# Mutating a nanobody against a ToxN/AbiQ family toxin

The target is a bacterial ToxN/AbiQ family toxin from a type III toxin-antitoxin system: MEKLNFYYVDFAYTNYLKNAEIEKRGVSRVPNMDYGVSRKRKFLCGVVLQVREMNYYVPVTSFKQQKPDNFLIQADNGQIVASLRFNYMFPVPKSALSLRSIDDEPDRAYRALLAQELRFCIKNQERIQYLAERTYKRVLLGKNPGLVANSCDFLLLEHKCQLWVTQNTDG

The starting binder is a 116-residue nanobody: EVQLVESGGGQVETGGSLRLSCQASGSISGVLHYAWFRQRPGKEREFVATIIVASGRTTYGSSVKGRFTISRDNAKSTVYLQMNSLKPEDTAVYYCYAGDLKTSSWGQGTQVTVSS

Here is the predicted structure of the unmutated complex.
Amino acid sequence: MEKLNFYYVDFAYTNYLKNAEIEKRGVSRVPNMDYGVSRKRKFLCGVVLQVREMNYYVPVTSFKQQKPDNFLIQADNGQIVASLRFNYMFPVPKSALSLRSIDDEPDRAYRALLAQELRFCIKNQERIQYLAERTYKRVLLGKNPGLVANSCDFLLLEHKCQLWVTQNTDG
Amino acid sequence: EVQLVESGGGQVETGGSLRLSCQASGSISGVLHYAWFRQRPGKEREFVATIIVASGRTTYGSSVKGRFTISRDNAKSTVYLQMNSLKPEDTAVYYCYAGDLKTSSWGQGTQVTVSS
Repeated sequence: MEKLNFYYVDFAYTNYLKNAEIEKRGVSRVPNMDYGVSRKRKFLCGVVLQVREMNYYVPVTSFKQQKPDNFLIQADNGQIVASLRFNYMFPVPKSALSLRSIDDEPDRAYRALLAQELRFCIKNQERIQYLAERTYKRVLLGKNPGLVANSCDFLLLEHKCQLWVTQNTDG
Repeated sequence: EVQLVESGGGQVETGGSLRLSCQASGSISGVLHYAWFRQRPGKEREFVATIIVASGRTTYGSSVKGRFTISRDNAKSTVYLQMNSLKPEDTAVYYCYAGDLKTSSWGQGTQVTVSS
């Protein structure tokens, strides 16, 4: 798979996925990728897993506790600064992505932090991809009801992703 | 790699029942889930039911929940769809599906026709 990078996702697409989960489950675990006026726009790391030609992306979050289905991101000084939470990963087609270019970040301190986070993710790419696949299998197996309830509905979202692509010519 | 052969389709009256079968063969040891999809006339293919191989956990589309049951006989490598209380809107081509991590496999489909 390609080297990991950071991406923004189209809100129309994530809302489409959320609505599908709400219809089926009464709730959605697809993360809110929106942001308020005073907050930085949320972004994804990927590709962390490929399933039947669909590419999975995982939200980069400020959550810093170790959990069975996450990966902690360290800054250069060894401090935990973020995490990848694989139970919230979801498939995204190329047509719904745009690159989150670190060089385009105007805030110098934040740009430096993003560069450290991305470098750490790239350095650990094989481990990240292993953990993403492990979480995917754990959710499908369904032996942990709490994990299932707190994860995206991967099979539903894969079906919806394929329908989105059919309605929109993919690149 | 995985071959799927459906059977059990046909014509039935409203309120009747049918049981679809899907025989799986080939490289089936890697299959994570089986599913049924259907394509109604003039409509896009839609999800009907899924069964997870390892756990037996099942899920259903809202239009069929409570009327259809997916099940699996591991020894026979066969997936079933029991369809009860059939309605004219259930008229469709029904497709068996098998997914492993890397590939999707589809059956050729079996026609179900529900008459009034």

At the site, binder L32 and I52 rest against target L140, while binder S55 and R57 hydrogen-bond to the backbone of target V139 through L141. In CDR3, Y97, D100 and L101 hydrogen-bond to target R52. Binder H33, F37 and E44 meet target L155, H159 and L163, respectively. Numbering is sequential along each chain, not by an antibody scheme.

All structures and binding changes here come from computer prediction, not laboratory measurement.

## Mutant 1: A54->G

Binder A54, in CDR2, only grazes target L141. As long as A54->G is included, the binder is predicted to outbind the starting design. Glycine makes no lasting target contact, so any benefit may come from its backbone freedom. This mutant becomes the working design.

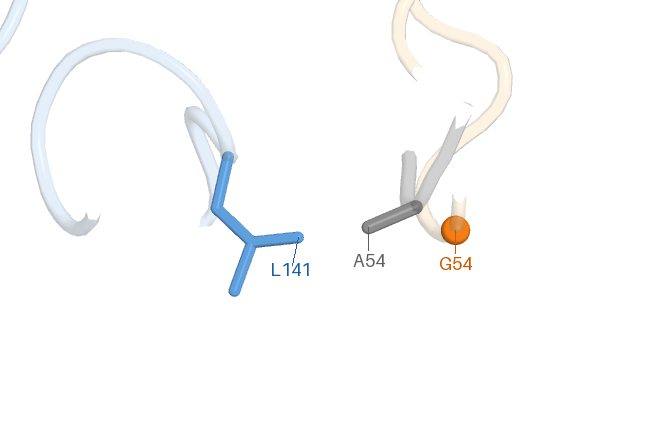
A54->G beside target L141, with the old side chain gray, the new one orange and the target blue. Here and below, any dashes link polar atoms that lie close in one sampled model; the text goes by what most predictions agree on, which may be fewer bonds.

## Mutant 2: I52->Y and S104->G

Binder I52 rests on target L140, and S104 in CDR3 brushes target R52. With both mutations in place, predicted binding is weaker than for the working design, which is kept. No reliable pose emerges. Tyrosine may be too bulky, but either mutation could be responsible.

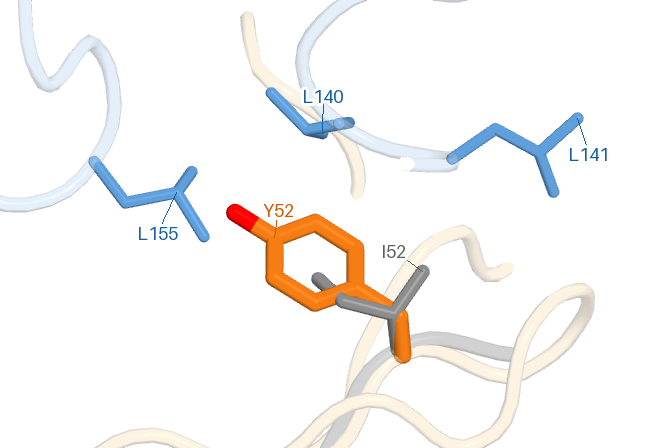
I52->Y laid onto the earlier design's pose, near target L140, L141 and L155.

## Mutant 3: R57->K and T59->N

Binder R57 hydrogen-bonds to the backbone of target V139 and L140 and lies against G142. Binder T59 skims target K24. These mutations send predicted binding far down against the working design, and both are dropped. The pose is uncertain. Lysine keeps the charge but may not reproduce arginine's hydrogen bonds, although T59->N could also contribute.

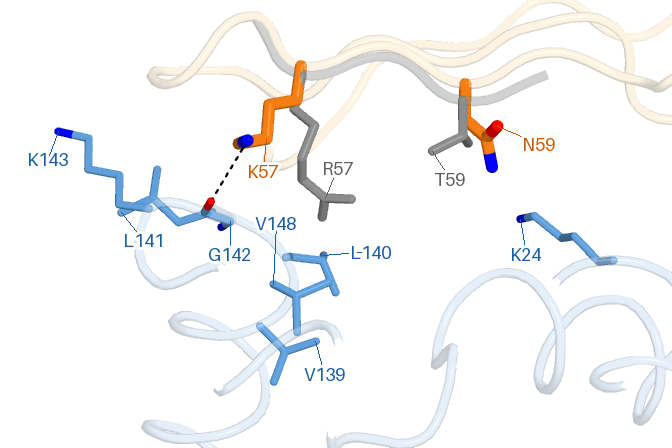
R57->K and T59->N near target K24 and V139 through K143.

## Mutant 4: R57->L

Binder R57, with its bonds to the target backbone, now changes alone. Under R57->L, predicted affinity moves sharply downward, so arginine stays. The mutant cannot be placed with confidence. Leucine's side chain donates no hydrogen bonds, and together with the lysine result this suggests that arginine's reach and multiple donors matter.

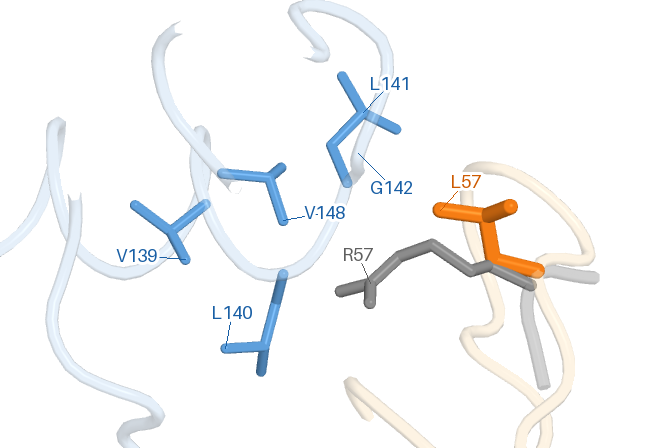
R57->L beside target V139 through G142.

## Mutant 5: I52->L and D100->Q

Binder I52 contacts target L140, and binder D100 bonds to target R52 through its own backbone. Evaluated together, these mutations give a binder predicted to bind more strongly than the working design. Both are carried forward.

Both new residues keep the old contacts. Binder S55 gains a backbone-to-backbone bond with target L141 and contact with G142. Binder L32 shifts from target L140 to Y136, and binder R57 loses its bond to target L140. Leucine's different branching may let CDR2 resettle, but its effect cannot be separated from glutamine's.

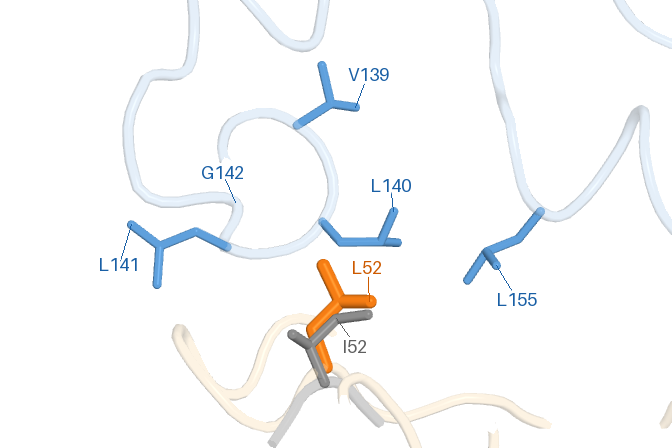
I52->L among target V139 through G142 and L155.

## Mutant 6: G54->T and S55->N

Binder G54 lightly touches target L141 and K143. Binder S55 bonds to the backbone of target L141 through both its backbone and its hydroxyl, and rests on G142. As long as these mutations are included, the binder is expected to fall far short of the working design, so neither is kept. No dependable pose is found. Larger side chains may crowd this close approach between backbones.

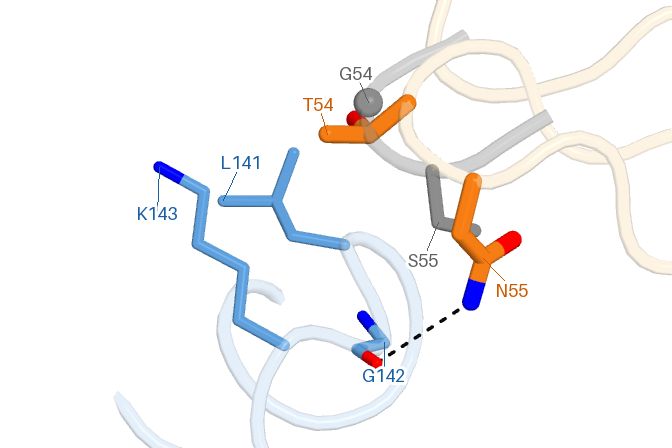
G54->T and S55->N beside target L141, G142 and K143.

## Mutant 7: L101->G and S104->G

Binder L101 shares a backbone hydrogen bond with target R52 and lies against E133 and Y136 on a target helix. Binder S104 grazes target R52. With both glycines in place, modelled binding is much weaker than for the working design, which stands. The pose is unresolved. Lost leucine packing or a floppier CDR3 could explain the drop.

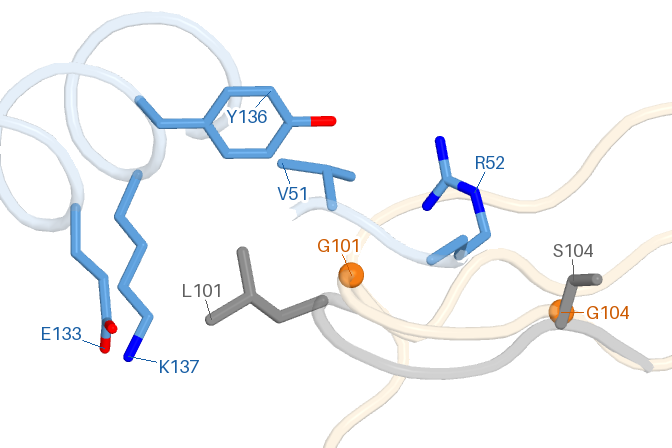
L101->G and S104->G laid onto the earlier design's pose, near target R52, E133 and Y136.

## Mutant 8: I28->T and S104->Y

Binder I28, in CDR1, has no stable target contact, and S104 scarcely reaches target R52. This pair takes computed binding far below the working design's and is discarded. Binder T28 also lacks a stable contact, while Y104 now lies against target R52. These contacts do not explain the loss.

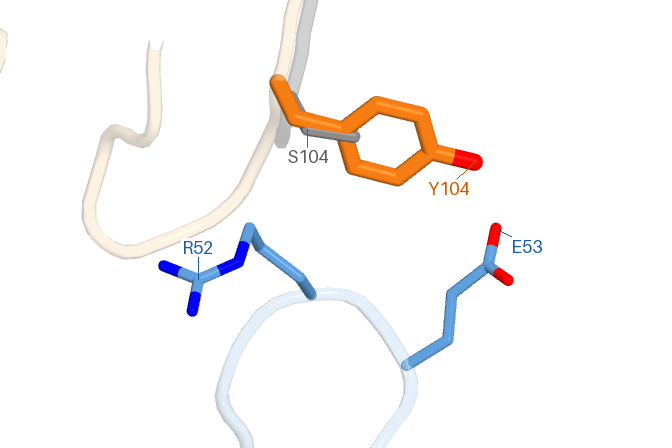
S104->Y beside target R52 and E53.

## Mutant 9: L52->F

Binder L52 sits against target L140. Under L52->F, expected affinity falls steeply, so leucine stays. The mutant has no trustworthy pose. Since isoleucine and leucine both fit here, while both aromatic mutants fare worse, the space probably suits an aliphatic side chain better than a rigid ring.

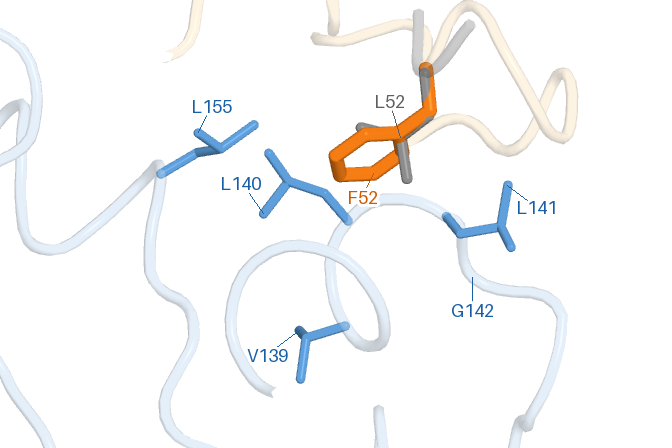
L52->F near target L140, L141 and L155.

## Mutant 10: L101->A

Binder L101, whose side chain meets target E133 and Y136, now changes alone. On evaluation, this mutant is predicted to bind far more weakly than the working design and is set aside. Its placement is uncertain. Alanine could still make the backbone bond to target R52, so the loss points to leucine's packing against the helix.

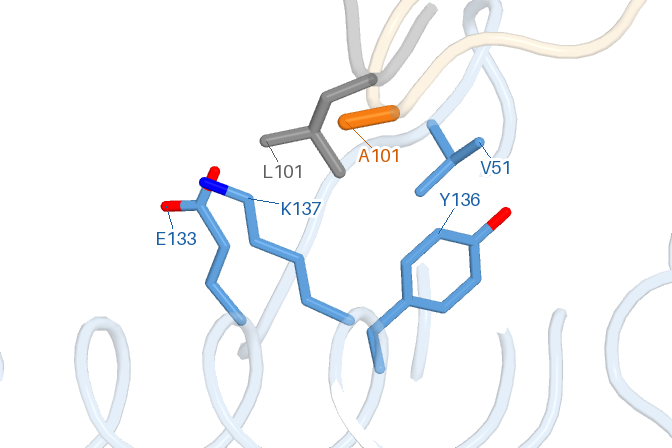
L101->A near target V51, E133, Y136 and K137.

## Mutant 11: S104->Y

Binder S104, in marginal contact with target R52, becomes tyrosine without I28->T. As long as S104->Y is included, the binder is predicted to underperform the working design by a wide margin, and it is not adopted. Tyrosine again rests on target R52, showing that added contact need not help. Its bulk may strain CDR3.

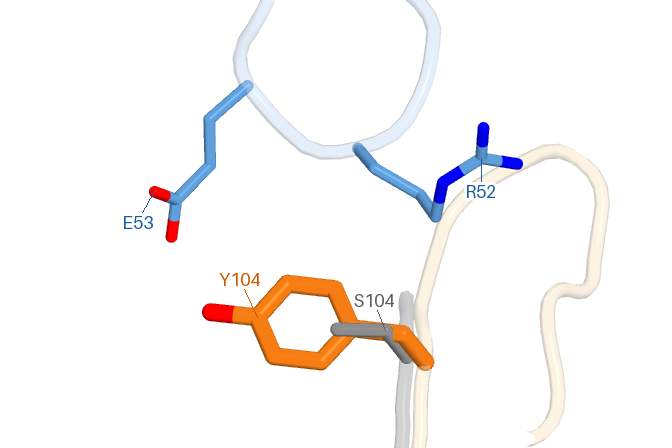
S104->Y next to target R52 and E53.

## Mutant 12: S55->G and T59->V

Binder S55 holds the backbone of target L141 and touches G142, while binder T59 brushes target K24. With both mutations in place, predicted binding is far weaker than for the working design, which remains unchanged. No clear pose results. Losing the serine hydroxyl is a plausible cause, though T59->V may share the blame.

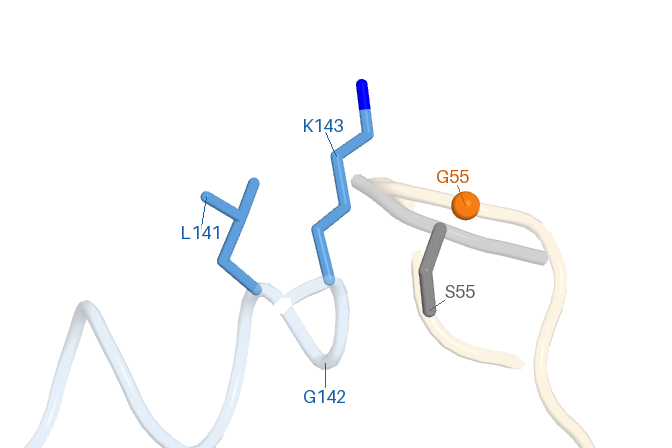
S55->G laid onto the earlier design's pose, beside target L141, G142 and K143.

## Mutant 13: T103->R and S104->A

Binder T103 and S104 both just reach target R52. These mutations bring predicted binding up against the working design, and both are carried forward. Binder A104 now nestles against target R52, while R103 still only grazes it. A methyl group may suit the nonpolar stretch of the target arginine without tyrosine's bulk, but neither mutation is tested alone.

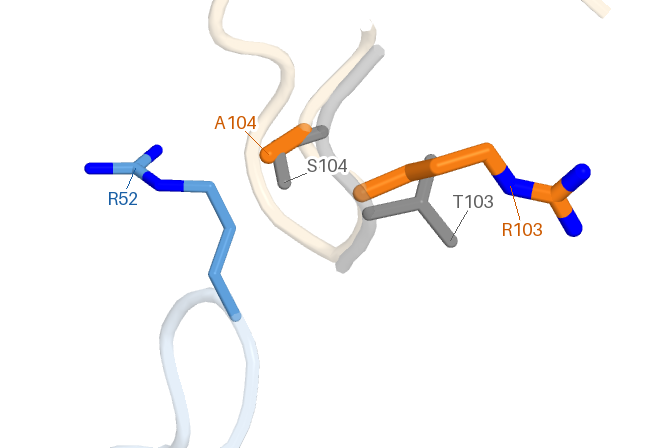
T103->R and S104->A beside target R52.

## Mutant 14: S55->N and R103->T

Binder S55 bonds to target L141 and rests on G142, and binder R103 skims target R52. Under these mutations, modelled affinity moves far downward, so both are rejected. Binder N55 keeps the backbone-to-backbone bond and the contact with target G142, but the side-chain bond to L141 is gone. That loss would fit every S55 replacement tried, although reverting R103 may also matter.

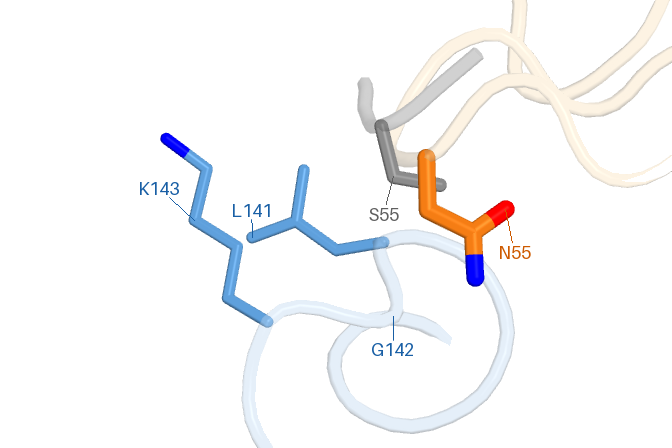
S55->N beside target L141, G142 and K143.

## Mutant 15: G99->L and A104->I

Binder G99 lightly contacts target R52, and binder A104 sits against it. Evaluated as a pair, the mutations are predicted to leave binding much weaker than for the working design, which is retained. The pose is unreliable. Either larger side chain might crowd CDR3 around target R52.

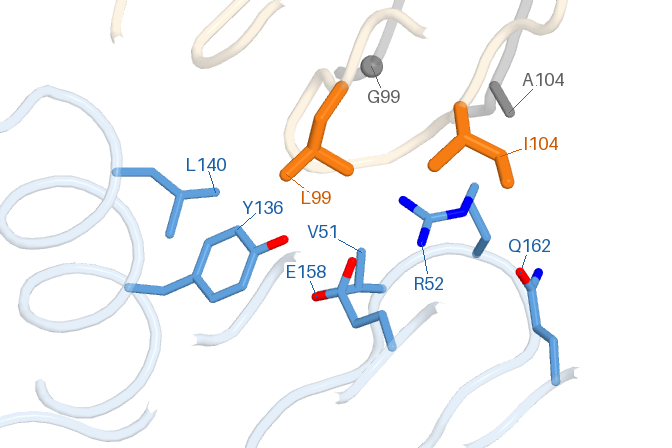
G99->L and A104->I with target V51, R52, Y136 and L140.

## The final design

The best design is mutant 13, carrying A54->G, I52->L, D100->Q, T103->R and S104->A. It is predicted to bind far more strongly than the start, with moderate confidence in the modelled interface.

Its sequence is: EVQLVESGGGQVETGGSLRLSCQASGSISGVLHYAWFRQRPGKEREFVATILVGSGRTTYGSSVKGRFTISRDNAKSTVYLQMNSLKPEDTAVYYCYAGQLKRASWGQGTQVTVSS

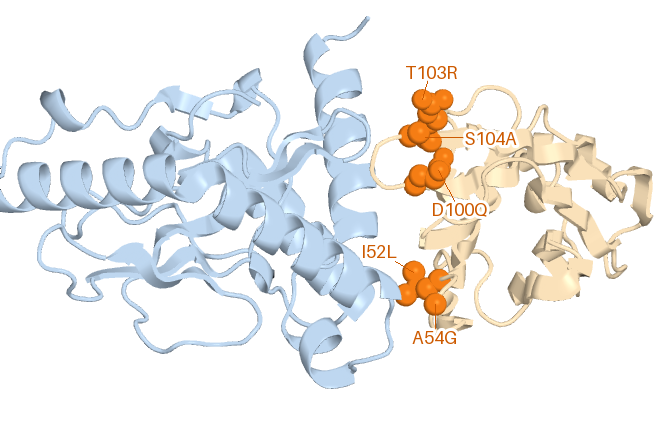
The final complex, with the target pale blue, the binder pale orange and side chains that differ from the start as orange spheres.

## What this target wants from a binder

Around target L140 through G142, the predictions favor a compact CDR2 that hydrogen-bonds to the target backbone. Binder position 52 suits an aliphatic side chain against target L140, and position 54 favors glycine over alanine. Binder S55 supplies a small hydroxyl for target L141, and binder R57 a long donor that, in the final model, bonds to the backbone of target G142. In CDR1, L32 covers target Y136 and L140, and H33 meets target L155.

Around target R52, the favored CDR3 makes hydrogen bonds through the Y97 side chain and the backbones of Q100 and L101. It keeps leucine at 101 against target E133 and Y136, and a small residue at 104, best seen as alanine alongside R103.

The predictions argue against aromatic rings at binder positions 52 and 104, shrinking L101 and replacing R57. Less certainly, since the evidence comes from paired mutations, they also disfavor replacing S55 or putting bulky residues at 54 and 99.